Student: The target is an ACT domain-containing protein from unclassified Acidobacteriota.

Its sequence is: MPRDKQLTVQLANKPGALAQVAQALGEAKVNMRALAVFEGRAKIIAEDPAKGRDALQKVGLYASIEDCLTVDMLDRPGSLGDICARLAGAGINIDYAYTGITQSAGKAVVVMVVSDLDRAAKIVG

The starting minibinder is: SKIHKFKDLFELITFAVEKPGIAVKEMLIIREGNGEYIISMKDANTGEIKDVPVLLDKDGNFVVDD

In silico complex, binder last:
Amino acid sequence: MPRDKQLTVQLANKPGALAQVAQALGEAKVNMRALAVFEGRAKIIAEDPAKGRDALQKVGLYASIEDCLTVDMLDRPGSLGDICARLAGAGINIDYAYTGITQSAGKAVVVMVVSDLDRAAKIVG
Amino acid sequence: SKIHKFKDLFELITFAVEKPGIAVKEMLIIREGNGEYIISMKDANTGEIKDVPVLLDKDGNFVVDD
């Protein structure tokens, strides 16, 4: 099932804000599969999202948890475009997407926030 | 130039943002293929884009050539 949870953390508009997030999660040994920042908000896929939220809260950082999709794919050109085309063909809007770096060579994870999670999950699954 | 290796993504991200002193407004990880990535960041204050090339080696380490 490609359903997953995403953490969202608002970053202070200053140097060091994103590093603080990364350091808090790393110190708590919360594994991260993906990270992006949109409009000063960090989006994080953590293997244990509740643990990640708690670790951030301990340093005064408040995270929300949202539903999303994660799709594991081959790390090659065009893979994201193929997935996007399939969702567009089904009339599903993609609010945004981003990729992460995995430590498994030749693989990538794509995170997608979409208008119809249930339908999207069946299409990309 | 120096070669940096990181065993986890949090250390990589901390390194990528701390040296240039960026207040990150936007950040995306761009796949180049064959274990090659770019961390692309936009500074909230200047609007400038900073790209940090990253290699994921066969041992699973993130490698950055500074």

Tutor: All the structures and binding effects we discuss are computed, not measured.

Student: Does I29T in the binder weaken the interaction with the target?

Tutor: Yes, it is predicted to weaken it greatly, so the start remains the running best. Ile29, in the binder's second strand, rests against target Ile101 and makes a backbone hydrogen bond to target Thr99. With threonine, no reliable bound arrangement emerges. The smaller, more polar side chain is probably a poor partner for that isoleucine.

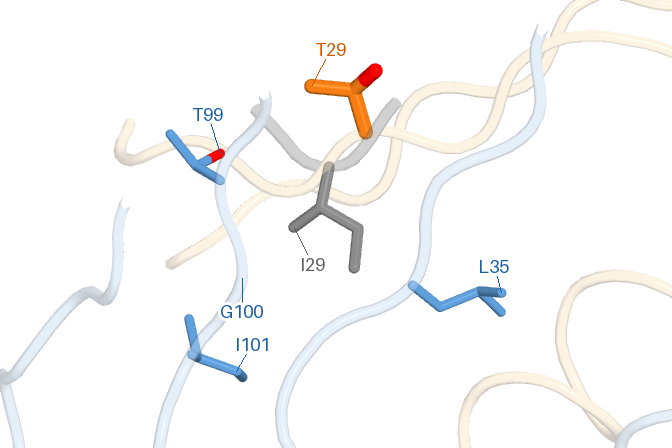
I29T is shown with the old side chain in gray, the new one in orange, and target Leu35, Thr99, Gly100 and Ile101 in blue. Throughout, dashed lines are the polar contacts of just the one model drawn; the text counts only contacts that most of the models share.

Student: If you tried F10P, what would you anticipate for binding?

Tutor: A large predicted improvement, making this the running best. In the binder's first helix, Phe10 touches target Ala22, Leu25, Gly26, Val30, Asn31 and Met32. Proline keeps only Gly26, Asn31 and Met32, while binder Ile13 trades target Leu18 for Met32. The ring may have been too bulky here, despite its broader contact.

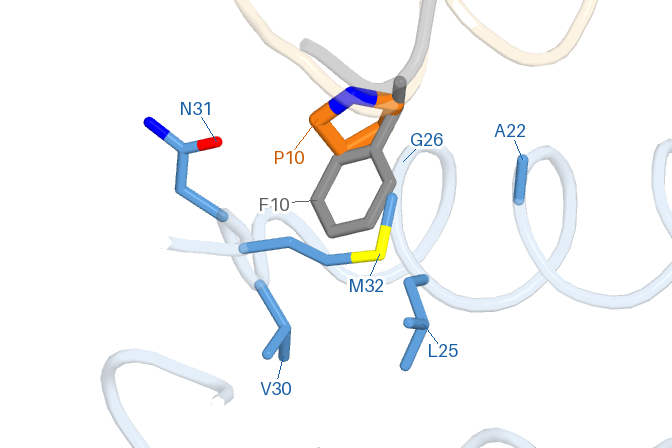
F10P is shown with target Ala22, Leu25, Gly26, Val30, Asn31 and Met32.

Student: Does the L56Q variant lose affinity?

Tutor: No, predicted affinity is preserved. Leu56, in the binder's fourth strand, lies against target Gln103, whereas glutamine hydrogen-bonds to the backbone of target Thr102. One interaction seems to make up for the other, and the swap is not kept.

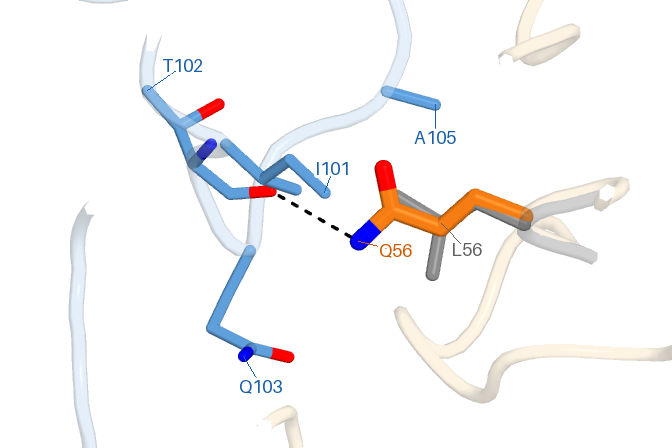
L56Q appears beside target Ile101, Thr102 and Gln103.

Student: What is the net effect of giving the running best D8T, V17D, M27L and R31N?

Tutor: A net gain in modelled binding, and all four carry forward. Binder Thr8, in a loop, settles against target Asn31, which aspartate only grazed. In the helix, binder Asp17 gives up valine's contact with target Leu18 but hydrogen-bonds to the backbone of target Ala19. In the second strand, binder Leu27 keeps methionine's contacts with target Leu35 and Val37, while binder Asn31 loses arginine's salt bridge to target Asp75. No single swap can take the credit.

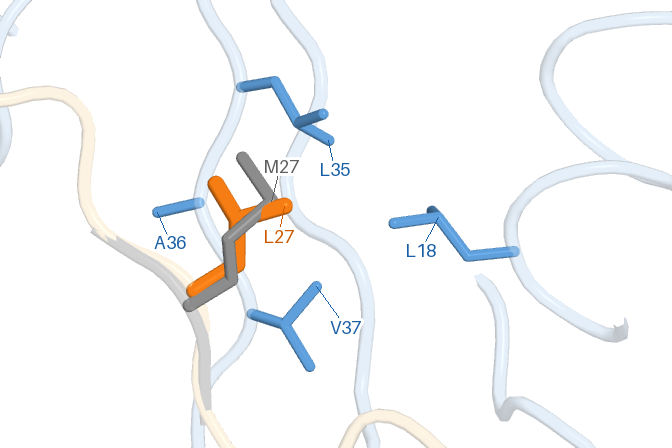
M27L is shown among target Leu18, Leu35, Ala36 and Val37.

Student: If K25W were made, would binding suffer?

Tutor: No, it is expected to hold steady, and lysine stays. This second-strand position loses its salt bridge to target Glu39, but tryptophan lies against target Glu39 and Gly40 and keeps the backbone hydrogen bonds to both. That pairing needs no particular side chain, which may explain the tolerance.

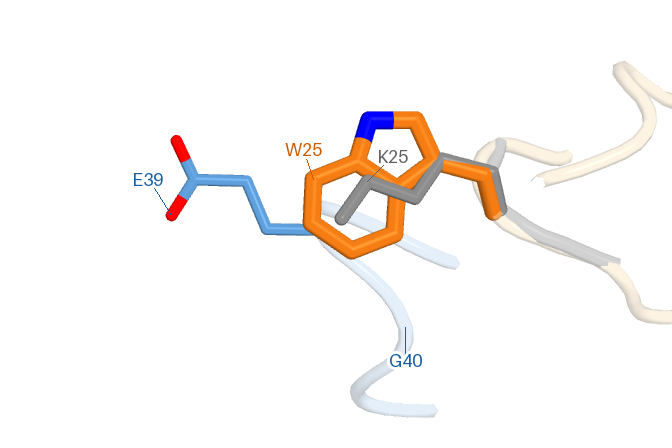
K25W appears next to target Glu39 and Gly40.

Student: Do T8D, G21F, L27F and D59S together weaken the interaction?

Tutor: Yes, severely in the prediction, so none is kept. In the binder's loops, Asp8 loosens its contact with target Asn31, Phe21 presses on target Pro15, Gly16 and Ala19 where glycine made little contact, and position 59 stays unengaged. Binder Phe27 adds target Leu18 and Ala36 to leucine's contacts. Either ring could be crowding the interface, but this step cannot separate the swaps.

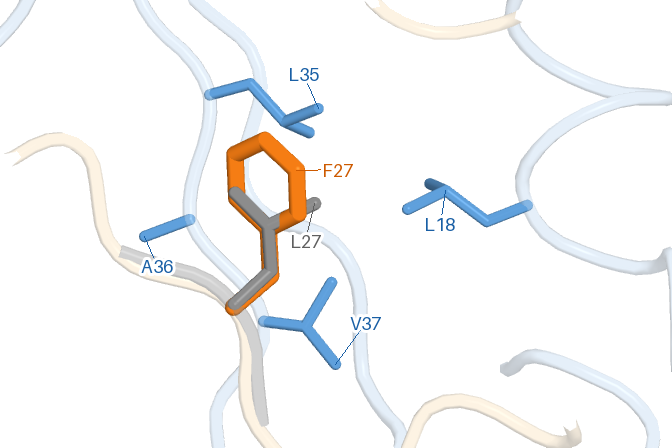
L27F is shown with target Leu18, Leu35, Ala36 and Val37.

Student: What would you anticipate from L9M with P10G?

Tutor: Essentially no change in computed binding, so the running best stands. In the binder's helix, Met9 keeps leucine's contacts with target Met32 and Ala34 and also reaches target Arg33 and Ile101. Binder Gly10 largely gives up proline's contacts with target Asn31 and Met32. The effects may cancel, or both may be small.

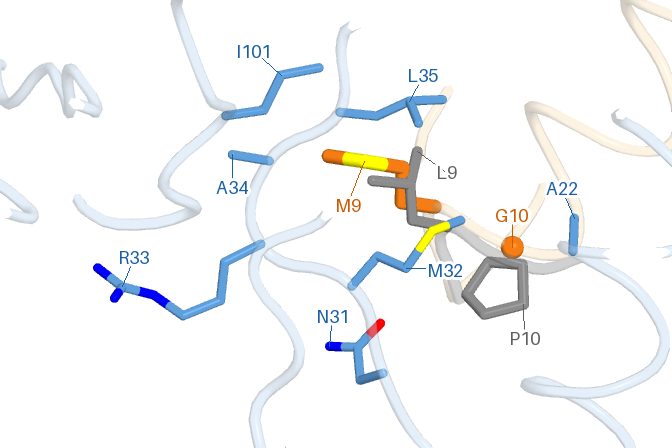
L9M and P10G appear with target Ala22, Asn31, Met32, Arg33, Ala34 and Ile101.

Student: Does the N45H variant lose affinity for the target?

Tutor: No, modelled affinity is about the same, and the swap is left behind. Binder Asn45, in a loop, only brushes target Asn13, while histidine hydrogen-bonds to that residue's backbone. A bond at the edge of an interface competes with water, which may be why it adds so little.

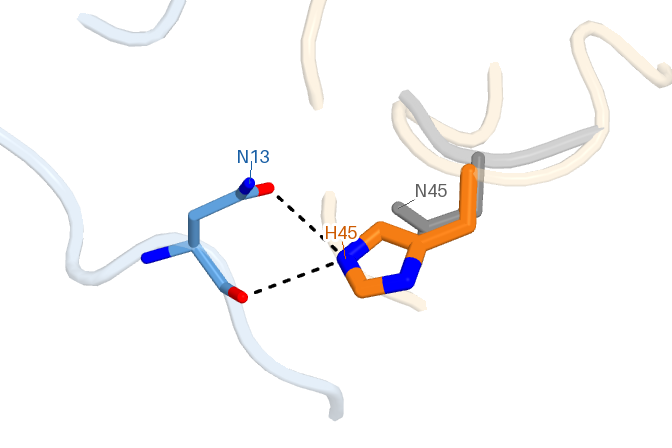
N45H is shown beside target Asn13.

Student: What is the net effect of E26M, I29S, N31S and Y37F?

Tutor: A large predicted loss, with no dependable placement of the binder, so all are dropped. These are strand positions. Beforehand, binder Glu26 touches target Phe38 and bonds to the backbone of target Glu39, while binder Asn31 makes only glancing contact. Binder Ile29 and Tyr37 both meet target Ile101, and the tyrosine also bonds to the backbone of target Thr102. Serine at 29 is a suspect, given I29T, though the others may contribute.

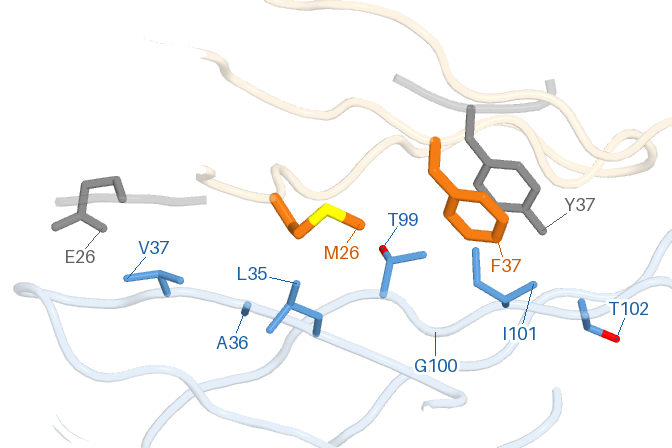
E26M and Y37F are laid onto the earlier design's pose, near target Leu35, Val37, Ile101 and Thr102.

Student: Would binding suffer with L27E and Y37L?

Tutor: Yes, it is predicted to suffer badly, and neither is kept. The variant has no trustworthy bound structure, so only the old contacts can guide us. Glutamate would put a charge against the nonpolar target Leu35 and Val37, and leucine at binder position 37 cannot make tyrosine's side-chain hydrogen bond. Either could be costly.

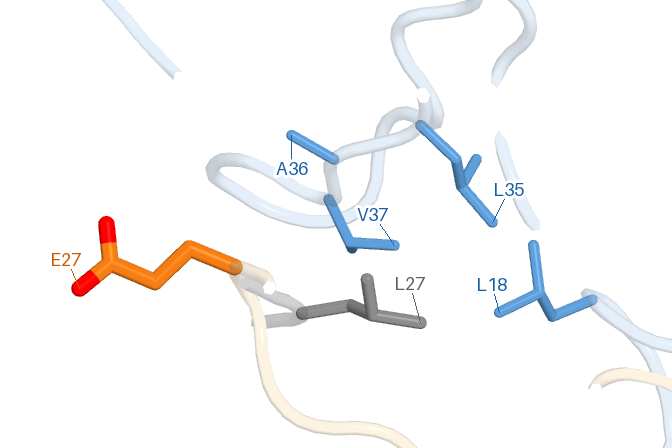
L27E appears with target Leu18, Leu35, Ala36 and Val37.

Student: Does T14V weaken the interaction?

Tutor: No, the modelled interaction is essentially unaffected, and threonine stays. Thr14, in the binder's helix, hydrogen-bonds to the backbone of target Gln23. Valine has a similar shape without the hydroxyl and nestles against target Ala22 and Gln23, apparently an even trade.

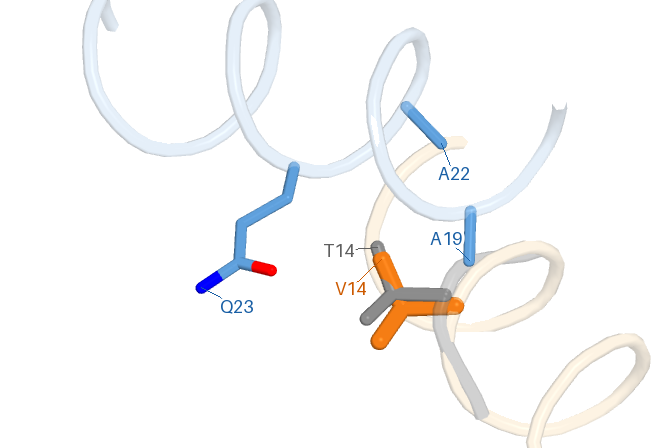
T14V is shown with target Ala19, Ala22 and Gln23.

Student: If you tried T14S, D17M, I29H and N31Q, what would you expect?

Tutor: A steep decline in predicted binding, leaving the running best unchanged. No convincing complex forms, so the new contacts are unknown. The step replaces binder Thr14 and Asp17, which bond to the target backbone at Gln23 and Ala19, and the lightly engaged binder Asn31. It also takes binder Ile29 away from target Ile101 again, a plausible cause that is not isolated here.

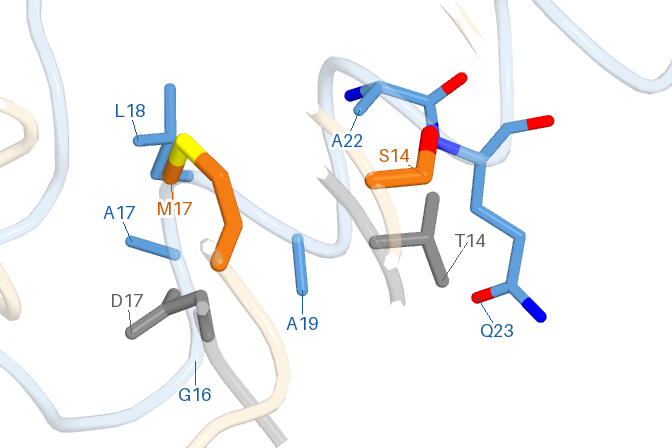
D17M and T14S are overlaid on the earlier design's pose, with target Leu18, Ala19, Ala22 and Gln23.

Student: Does the variant with G21I, A23Q, I29S and N45T lose affinity?

Tutor: Yes, much of the predicted affinity is lost, and the variant is set aside. Its position on the target is uncertain. In the running best's loops, Ala23 touches target Lys14, Gly21 skims target Pro15 and Gly16, and Asn45 skims target Asn13. Larger loop residues might crowd that stretch, but losing binder Ile29 could be enough by itself.

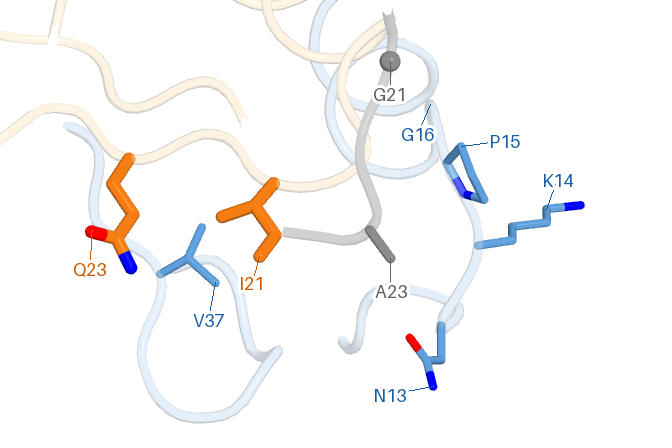
A23Q and G21I are placed on the earlier design's pose, beside target Asn13, Lys14, Pro15 and Gly16.

Student: What is the net effect of D17A on the running best?

Tutor: No net effect is predicted, so aspartate remains. Alanine loses the hydrogen bond to the backbone of target Ala19, but still touches that residue and adds target Leu18. The bond appears dispensable when a small, helix-friendly residue takes its place.

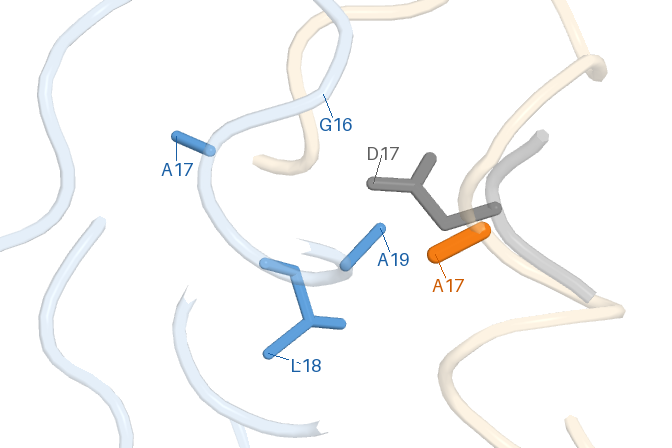
D17A appears with target Gly16, Ala17, Leu18 and Ala19.

Student: If L9F, V24F, D59P and F62R were made, would binding suffer?

Tutor: Yes, computed binding falls sharply, and none carries forward. Binder Phe9 extends leucine's reach to target Arg33, Leu35 and Ile101, but neighboring binder Pro10 loses target Asn31 and Met32. In the binder's loops, Phe24 keeps target Leu18 but loses valine's contact with target Val37, and position 59 still has no steady partner. In the fifth strand, binder Arg62 gives up phenylalanine's contact with target Ile101. Disrupted nonpolar packing is a likely cause, though no one swap can be blamed.

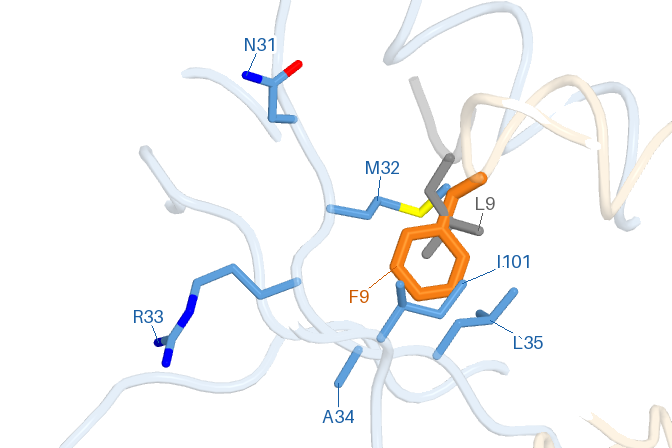
L9F is shown with target Met32, Arg33, Ala34, Leu35 and Ile101.

Student: Do K25F and E26Q weaken the interaction?

Tutor: Yes, the predicted interaction is far weaker, and both are discarded. The binder shifts, and neither position holds a steady contact. Gone are binder Lys25's backbone pairing with target Glu39 and Gly40, its salt bridge, and binder Glu26's contacts with target Phe38 and Glu39. Since tryptophan is tolerated at 25, an aromatic ring alone is an unconvincing explanation; E26Q or the combination may be responsible.

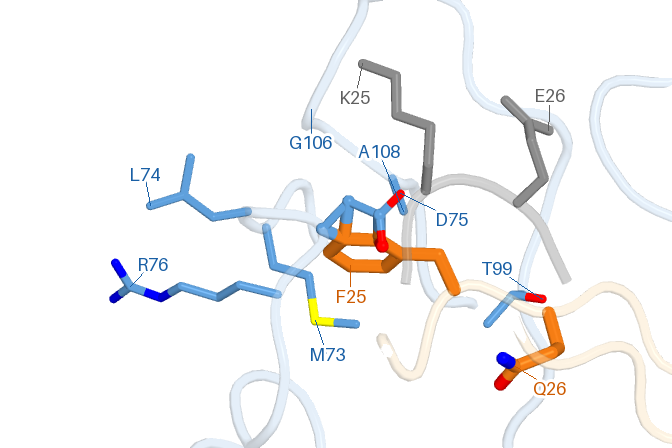
K25F and E26Q are shown with the old binder laid onto the new pose, near target Met73, Leu74, Asp75 and Arg76.

Student: What outcome would you anticipate from L27Y?

Tutor: A large decline in modelled binding, so leucine stays. Tyrosine keeps the contacts with target Leu35 and Val37, including the backbone pairing, and adds target Leu18 and Ala36, while binder Glu26 loses target Phe38. This swap stands alone and echoes the step containing L27F. The site seems to suit leucine or methionine better than a broad, rigid ring.

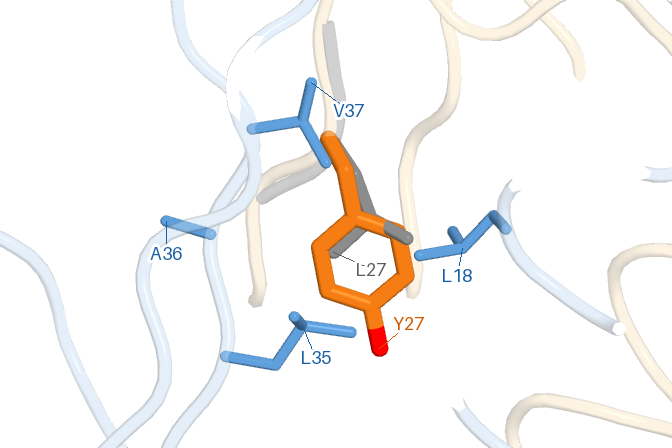
L27Y appears among target Leu18, Leu35, Ala36 and Val37.

Student: Does the variant with P10A and P20A lose affinity?

Tutor: No, it gains predicted affinity and becomes the running best. Binder Ala10 sits against target Ala22 instead of Asn31 and Met32, and binder Asp17 picks up target Leu18. Binder position 20 has no lasting target contact either way. Both swaps are in the helix, where alanine restores the backbone NH that proline lacks, so a better-formed helix is a reasonable inference. Their separate contributions are unknown.

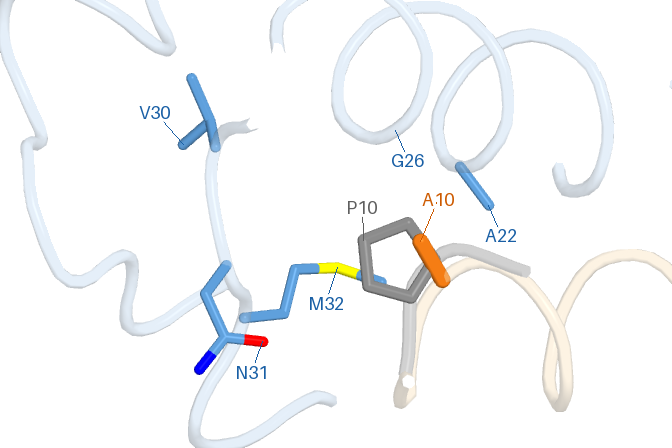
P10A is shown with target Ala22, Gly26, Val30, Asn31 and Met32.

Student: If T14V were made in this running best, would binding suffer?

Tutor: No, it is again expected to hold steady, and the swap is not adopted. Binder Thr14 now leans on target Gln23, and valine adds target Ala19 and Ala22, while binder Gly60 loses its backbone bond to target Gln103. Either small, branched side chain seems to fit.

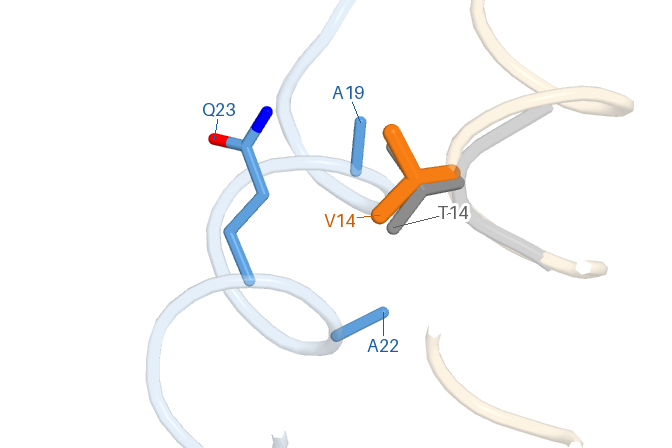
T14V appears beside target Ala19, Ala22 and Gln23.

Student: Which design is best overall?

Tutor: The one carrying D8T, F10A, V17D, P20A, M27L and R31N relative to the start. It is predicted to bind far better than the starting design, and its interface is modelled with confidence.

Its sequence is: SKIHKFKTLAELITFADEKAGIAVKELLIINEGNGEYIISMKDANTGEIKDVPVLLDKDGNFVVDD

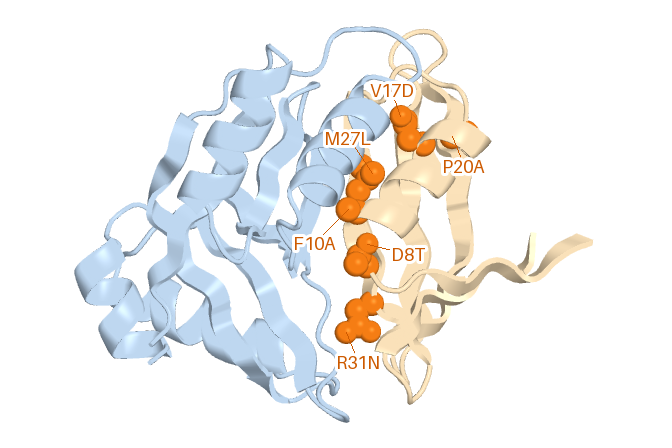
The whole final complex shows the target in pale blue and the binder in pale orange, with side chains that differ from the start as orange spheres.

Student: What does this target want from a binder?

Tutor: The predictions favor a binder strand whose backbone pairs with target Val37, Glu39 and Gly40 through positions 27 and 25. Binder position 27 suits a medium, nonaromatic hydrophobic residue such as leucine against target Leu35 and Val37, and position 29 suits isoleucine against target Ile101. Single swaps support both preferences. Binder Tyr37 and Phe62 also meet target Ile101, binder Val24 meets target Val37, and binder Glu26 meets target Phe38 and Glu39. These look worth keeping, though the evidence comes from combined swaps.

The predictions also favor a binder helix with nonpolar Leu9 against target Met32 and Ala34, Ile13 against target Leu18, Ala22 and Leu35, and compact residues at 10, 14 and 17. The best version has alanine at both 10 and 20. Binder positions 14, 17, 25, 45 and 56 each tolerate a swap without a predicted gain.

Avoid phenylalanine at binder position 10, polar replacements at 29, and aromatic rings, or probably charge, at 27. As Phe10 and Tyr27 show, a binder side chain can touch more of the target and still lower predicted binding.